User: The target is a putative enzyme related to lactoylglutathione lyase, from Pseudonocardiaceae, possibly just one domain of it: MTAGDQNIDSVLAGVAVADFEAAQSWYSKLFGREPDVVPTEGIAEWQLAPNAWVQLTENPDRAGKSSVVIGVRDLAAQVKSIEAAGFTAGAVEEYPGIVKTSTIFDAEGNEVTFVEELTE

The starting binder is a nanobody, numbered sequentially rather than by an antibody scheme: QVQLVESGGGLVQAGGSLRLSCAASGSTISSYFMGWYRQAPGKERELVAAINPSGDSTYYADSVKGRFTISRDNAKNTVYLQMNSLKPEDTAVYYCAAFNLGTLKFYWGQGTQVTVSS

A model of the two together, with the target as the first chain:
Amino acid sequence: MTAGDQNIDSVLAGVAVADFEAAQSWYSKLFGREPDVVPTEGIAEWQLAPNAWVQLTENPDRAGKSSVVIGVRDLAAQVKSIEAAGFTAGAVEEYPGIVKTSTIFDAEGNEVTFVEELTE
Amino acid sequence: QVQLVESGGGLVQAGGSLRLSCAASGSTISSYFMGWYRQAPGKERELVAAINPSGDSTYYADSVKGRFTISRDNAKNTVYLQMNSLKPEDTAVYYCAAFNLGTLKFYWGQGTQVTVSS
């Protein structure tokens, strides 16, 4: 048992947008599926991994200011998948021996960064 | 925001050992990738070893594999580099680095000199 999982059980990263319908379509294509949960109008949620969620929220006052980091096992595969879905992924940035990253922005300026760890 | 201070450098004969320590303050390092870099005169700084936040995954440059061991003690906010079988080619200033995955920023220590005499 690690110290980090004894009381805290889950996390949900919030992403705020003004144009919810356009954003929901965009994030559904990015994640390759429709939301797993729609708790109420103006909120959509995807469970990207066990105990890890992204929540898209219609909130014009905070729109465009979110940054989410998503860990992946194979960045090249992730980039290929989202490009096949019509996205232009950011250039892969390598921090040798540490991580590789690729960043994409939604239409409102929210930042999504995919990261692969390079340690073994 | 995190501040890193290296210690444990010095002069050692080839074949000897040194243990470098990196004490962190200003922030806990438990969420950081930690690394040791080195820079010899006239050369670019190179990554020597790295360790992920939980300590269960590491990286080593080919030139140090089997001789150097990185470790971390998150409770003491400290990272170590055990350097065995030292060679003159290991002579360099060694820097501790912390990498924050959320901001993609490096934080650097001031460096500690390691000199390996033949």

How does it sit?

Reply: It rests against the target's C-terminal strands and loops. Phe33 in CDR1 lies against target Ile98, Val99, Glu117 and Thr119. In CDR2, Ser57 and Thr58 hydrogen-bond to the target's tail, while Tyr59 meets target Gly97 and Thr119. Framework Leu47 also touches that glycine. From CDR3, Phe99, Leu101, Leu104 and Phe106 cover a largely hydrophobic patch formed by target Tyr95, Ile98, Val99 and Val115. Every structure and effect on binding here comes from computation, not from experiment.

User: What does S57D do in CDR2?

Reply: Predicted binding is far weaker. Ser57 hydrogen-bonds to target Thr119 and the backbone of Thr119 and Glu120, whereas the aspartate candidate has no reliable placement. Aspartate cannot donate a side-chain hydrogen bond, and its charge may be unwelcome beside the acidic tail.

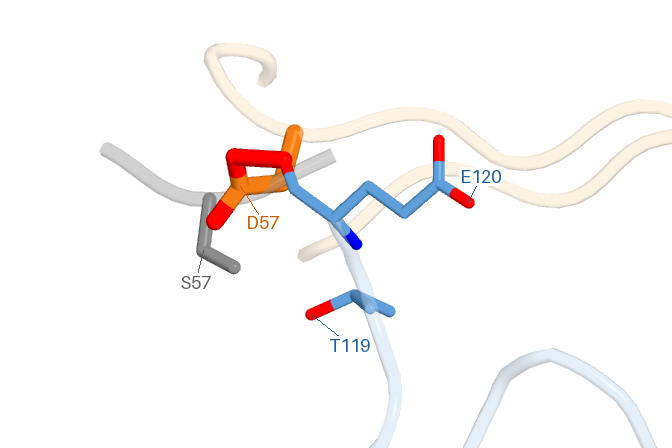
S57D beside target Thr119 and Glu120, with the old side chain gray, the new one orange and target residues blue. Throughout, dashed lines are the polar contacts of just the one model drawn; the text goes by what most predictions agree on, which may be fewer bonds.

User: And F33I+T58S?

Reply: The pair is predicted to destabilize the complex greatly, and its position becomes uncertain. Isoleucine removes the ring lying against target Ile98, Val99, Glu117 and Thr119. Thr58 bonds to target Glu120 through its backbone, which serine retains, so the ring is the likelier cause, though neither replacement is isolated.

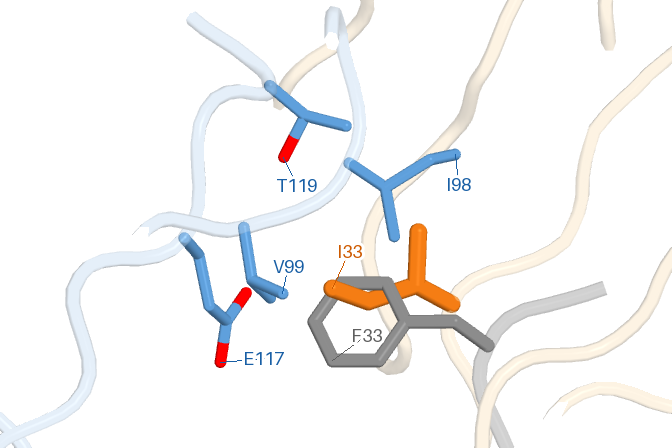
F33I with target Ile98, Val99, Glu117 and Thr119.

User: What about G102R, in CDR3?

Reply: Predicted binding is essentially unchanged. Neither glycine nor arginine keeps up a contact with the target, so the added charge apparently finds no partner. The starting design remains the incumbent.

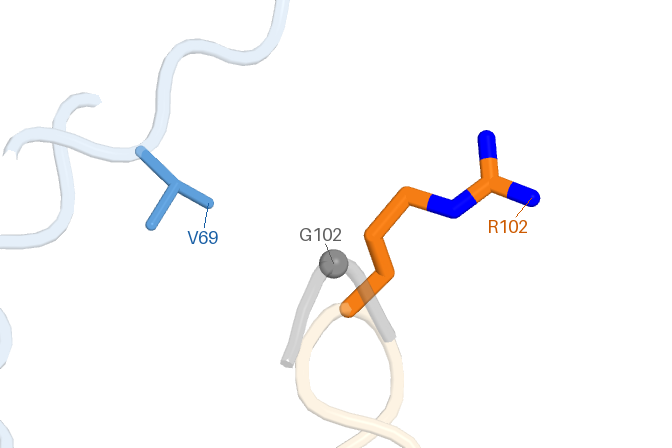
G102R with target Val69.

User: How does F33Y+F99N fare?

Reply: By the model, it is much less likely to bind, and no dependable arrangement emerges. Position 33 gains a hydroxyl, while CDR3 loses the ring covering target Tyr95, Ile98 and Val99. Both replacements bring polarity to a hydrophobic surface, and either could be responsible.

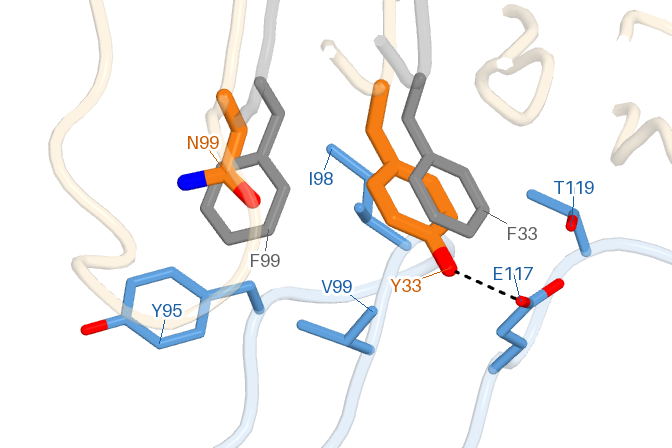
F33Y+F99N with target Tyr95, Ile98, Val99, Glu117 and Thr119.

User: What happens with G102I?

Reply: It is predicted to leave stability about the same. Isoleucine grazes target Ser67 and Val69, where glycine makes no lasting contact. As with arginine, the position seems too peripheral to contribute much.

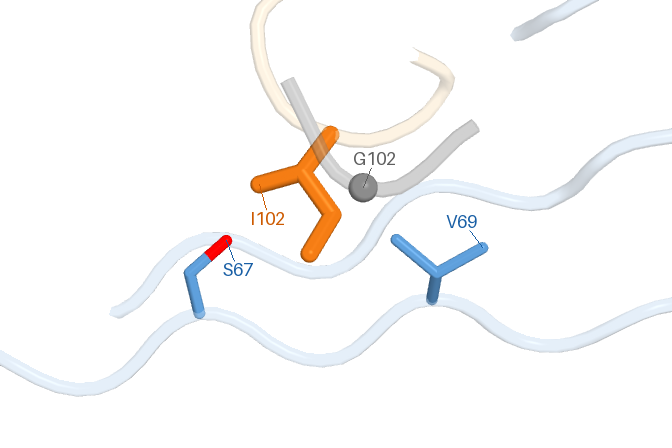
G102I with target Ser67 and Val69.

User: And L101K, next door?

Reply: Predicted binding hardly moves. Leucine's contacts with target Val99 and Val115 give way to a salt bridge between lysine and target Glu117. The charge pair plausibly just offsets the lost hydrophobic contact, and the incumbent stays.

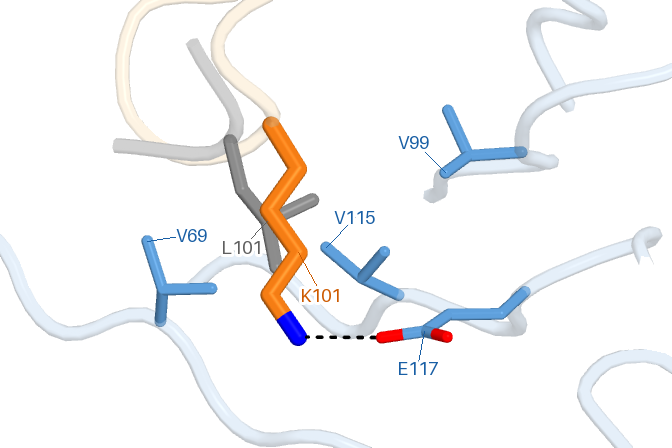
L101K with target Val69, Val99, Val115 and Glu117.

User: What does N52F+L101A do?

Reply: This candidate is far less likely to bind, by the model, which cannot place it with confidence. Asn52 in CDR2 only brushes target Glu117 and Thr119, and a ring there may crowd them. Alanine also shortens the side chain that reaches target Val99 and Val115. The two effects cannot be separated.

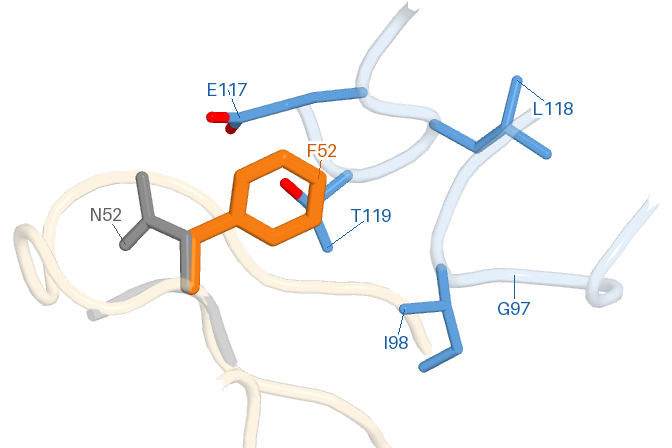
N52F, laid onto the earlier design's pose, with target Gly97, Ile98, Glu117, Leu118 and Thr119.

User: How about S57P+L104W?

Reply: Predicted binding is much weaker, with no trustworthy pose. Proline removes the serine hydroxyl beside target Thr119 and Glu120, and tryptophan adds bulk where Leu104 meets target Tyr95. This pair alone cannot show which matters.

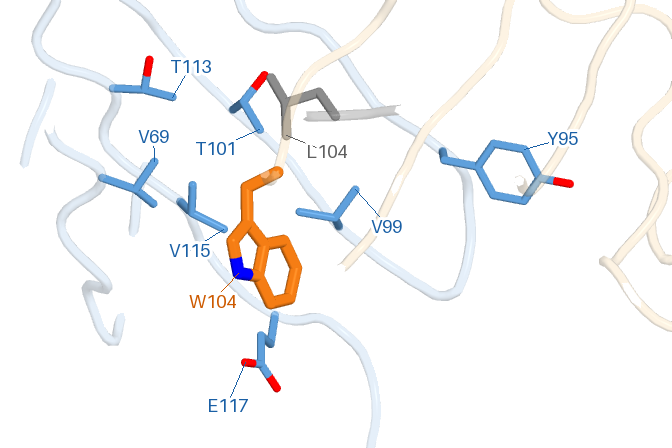
L104W with target Val69, Tyr95, Val99, Thr101, Thr113, Val115 and Glu117.

User: And S57P by itself?

Reply: It too is predicted to destabilize the complex severely, again leaving the pose unresolved. Proline cannot reproduce serine's hydrogen bonds to the target's tail and may distort CDR2. Since it suffices for a large loss, the previous candidate says little about tryptophan.

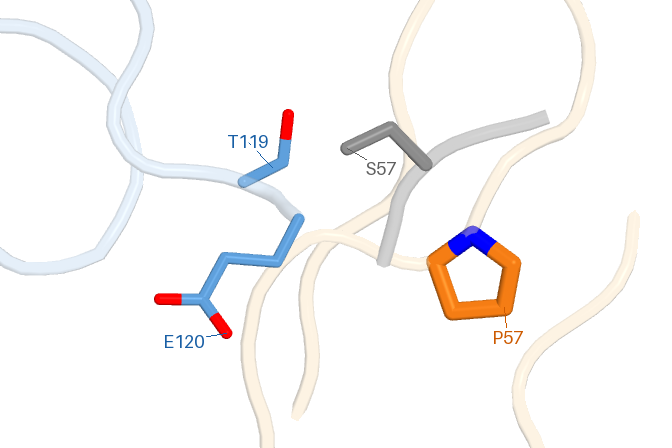
S57P, laid onto the earlier design's pose, with target Thr119 and Glu120.

User: What does Y59N do in CDR2?

Reply: Predicted binding is far stronger, making this the new incumbent. Tyrosine simply leans on target Gly97 and Thr119, whereas asparagine hydrogen-bonds to the backbone of target Gly97 and Leu118. A short amide seems well matched to these exposed loop backbones.

Elsewhere, framework Tyr37 now touches target Pro96 and bonds to its backbone, suggesting that the nanobody settles differently. Phe33 loses target Val99, and Ser57 gives up its hydrogen bonds to target Thr119, so those bonds are dispensable in this arrangement.

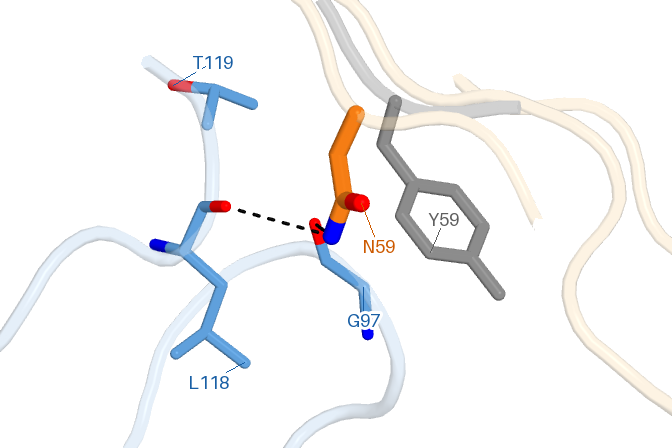
Y59N with target Gly97, Leu118 and Thr119.

User: What about L104F+F106M, in CDR3?

Reply: The pair is predicted to stabilize the complex and joins Y59N in the incumbent. Leu104 by now only skims target Tyr95, Thr101 and Thr113, but phenylalanine lies against Val69, Thr101, Thr113 and Val115 on the target's strands. Met106 keeps target Ile98 while giving up Phe106's contacts with Tyr95 and Pro96, and binder Asn59 gains contact with target Gly97. Broader coverage by the new ring is a plausible reason, though the replacements share the credit.

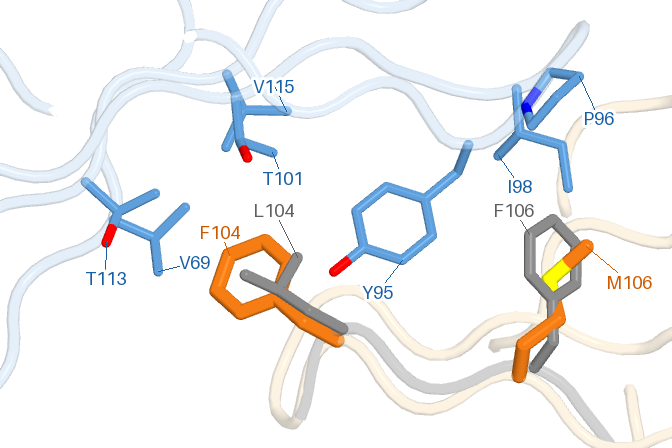
L104F+F106M with target Val69, Tyr95, Pro96, Ile98, Thr101, Thr113 and Val115.

User: How does F99Y compare?

Reply: Predicted binding is weaker. Tyrosine touches the same target residues as phenylalanine: Tyr95, Ile98 and Val99. Binder Phe33 regains target Val99, while Phe104 loses target Val115. The hydroxyl may sit poorly in this nonpolar patch, but the contacts offer no clear explanation.

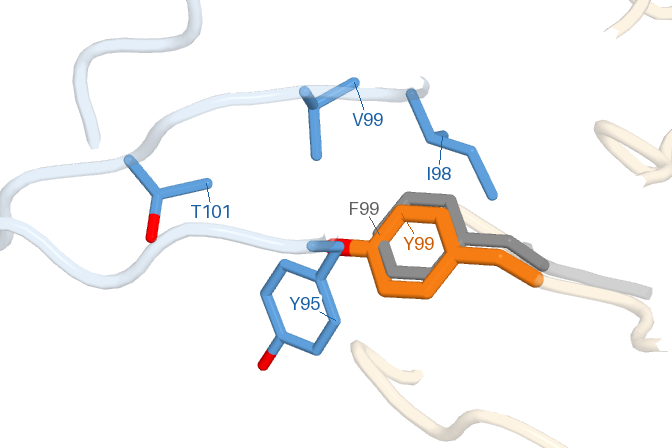
F99Y with target Tyr95, Ile98, Val99 and Thr101.

User: And N59E+F104Y?

Reply: The model makes it much less likely to bind. Glutamate loses asparagine's bonds to the target backbone and brings a negative charge close to target Glu120. Tyr104 meets target Tyr95 and Thr101 but leaves Val69, Thr113 and Val115. Binder Tyr37 also loses its packing with target Pro96, although Leu47 and Ala50 gain contacts with that loop. Both repulsion and reduced strand coverage could contribute.

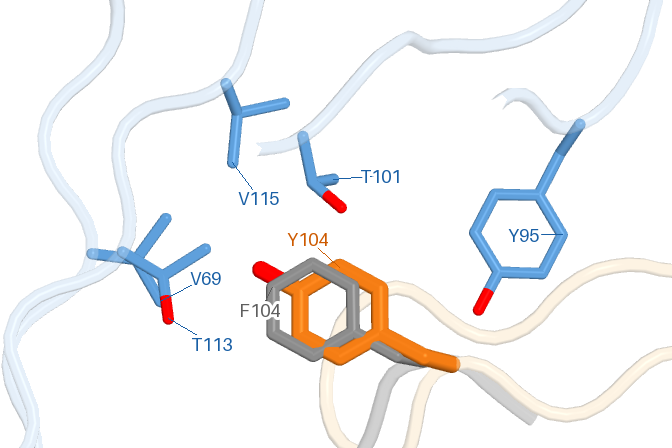
F104Y with target Val69, Tyr95, Thr101, Thr113 and Val115.

User: What comes of F33I+F104P?

Reply: A large destabilization is predicted. Ile33 retains target Ile98 and Glu117 but loses Thr119. Pro104 only grazes target Thr101 and Thr113, leaving most of the ring's footprint vacant. A new bond from binder Ser57 to the backbone of target Glu120 apparently cannot compensate for removing both rings.

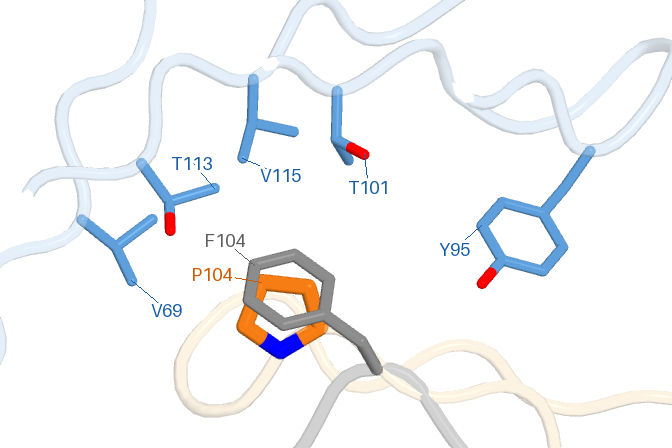
F104P with target Val69, Tyr95, Thr101, Thr113 and Val115.

User: What about T58G+F99N?

Reply: Predicted binding is far weaker than the incumbent's. Gly58 preserves the backbone bond to target Glu120, while Asn99 keeps target Ile98 but loses Tyr95 and Val99. That points toward the missing ring, although glycine could also loosen CDR2.

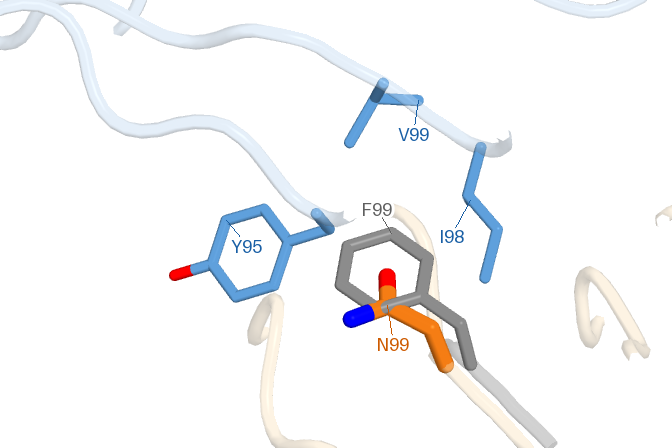
F99N with target Tyr95, Ile98 and Val99.

User: How does F33H+S57I fare?

Reply: It is considerably less likely to bind, by the model. His33 stays against target Ile98 and hydrogen-bonds to Glu117, but loses Thr119. Ile57 touches target Thr119 without Glu120, and binder Thr58 loses its backbone bond to that glutamate. The branched side chain may displace the tail, though histidine's part is unresolved.

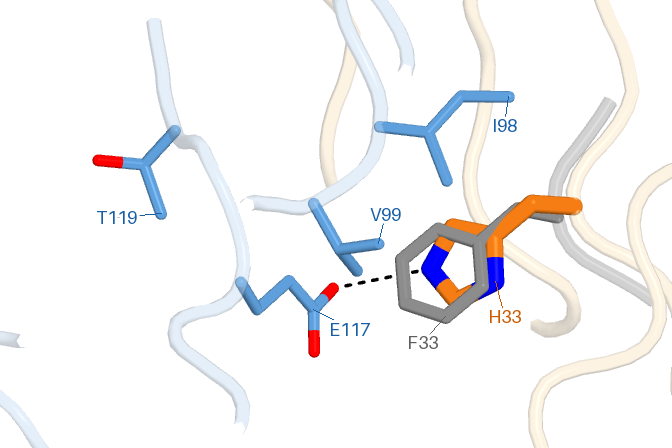
F33H with target Ile98, Val99, Glu117 and Thr119.

User: And N59D+F104L?

Reply: This is predicted to destabilize the complex. Aspartate still touches target Gly97 and Thr119, but the bonds to the backbone of Gly97 and Leu118 disappear, presumably because it lacks asparagine's amide donor. Leu104 makes a backbone hydrogen bond to target Tyr95 but gives up the ring's strand contacts. Either loss could matter.

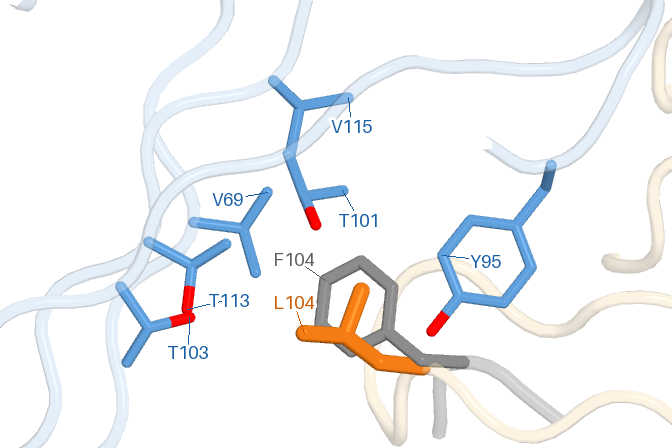
F104L with target Val69, Tyr95, Thr101, Thr103, Thr113 and Val115.

User: What about N59D+F104P?

Reply: Predicted binding is much weaker. Asp59 again lacks the backbone bonds and now contacts only target Thr119. Pro104 merely brushes target Tyr95, and binder Tyr37 loses its packing with target Pro96. This candidate differs from the previous one only at 104, so proline seems less suitable than leucine, perhaps because it constrains CDR3 and has no backbone hydrogen to donate.

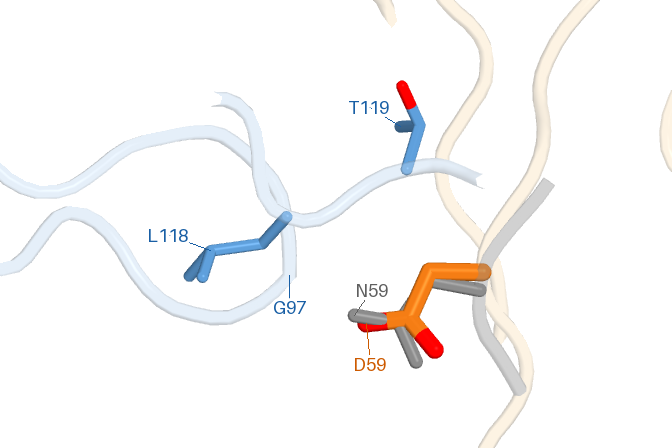
N59D with target Gly97, Leu118 and Thr119.

User: What does L101R+F104R do?

Reply: By the model, it is less likely to bind. Arg101 replaces leucine's faint contacts with a salt bridge to target Glu117. Arg104 forms one with target Glu111, keeps Thr101 and makes a backbone bond to Tyr95, but leaves Val69, Thr113 and Val115. Lysine at 101 is neutral in the starting design, which suggests that losing the ring outweighs the new charge pairs.

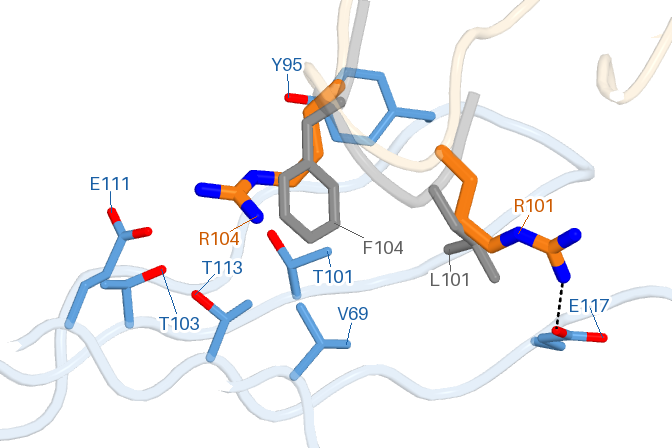
L101R+F104R with target Val69, Tyr95, Thr101, Thr103, Glu111, Thr113 and Glu117.

User: Which design comes out best overall?

Reply: The incumbent carrying Y59N+L104F+F106M. Its predicted binding is far stronger than the starting design's, with moderate confidence in the modelled interface. Its sequence is: QVQLVESGGGLVQAGGSLRLSCAASGSTISSYFMGWYRQAPGKERELVAAINPSGDSTNYADSVKGRFTISRDNAKNTVYLQMNSLKPEDTAVYYCAAFNLGTFKMYWGQGTQVTVSS

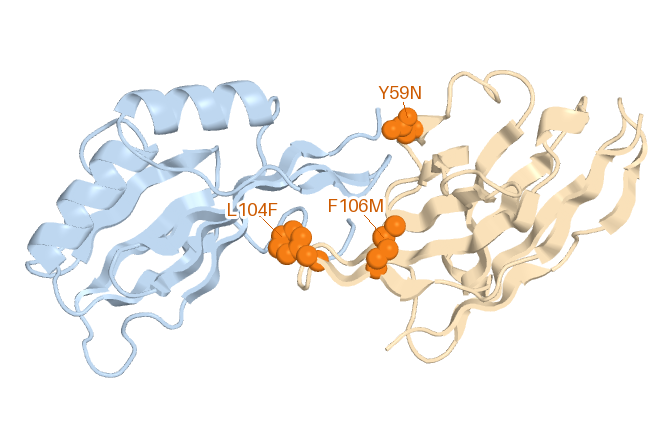
The whole final complex, with the target pale blue, the binder pale orange and side chains that differ from the start as orange spheres.

User: What does this target want from a binder?

Reply: The predictions favor hydrogen bonds to its loop backbones and nonpolar rings over its strands. The clearest preference is a short, neutral amide at binder position 59, bonding to target Gly97 and Leu118, accompanied by binder Tyr37 at target Pro96. Nearby, they favor a small serine at 57 and keeping the backbone bond from 58 to target Glu120.

Phenylalanine is favored at binder position 99, over target Tyr95, Ile98 and Val99. It also appears best at 33, beside target Ile98, Glu117 and Thr119, and at 104, across target Val69, Thr101, Thr113 and Val115, with Met106 alongside. The evidence for those positions comes only from combined replacements. In the starting design, 102 tolerates arginine or isoleucine and 101 tolerates lysine, without predicted gain.

The predictions argue against acidic side chains at 57 or 59 near the target's acidic tail, proline at 57 or 104, and smaller or more polar substitutes for the three phenylalanines, even when these add a hydrogen bond or salt bridge.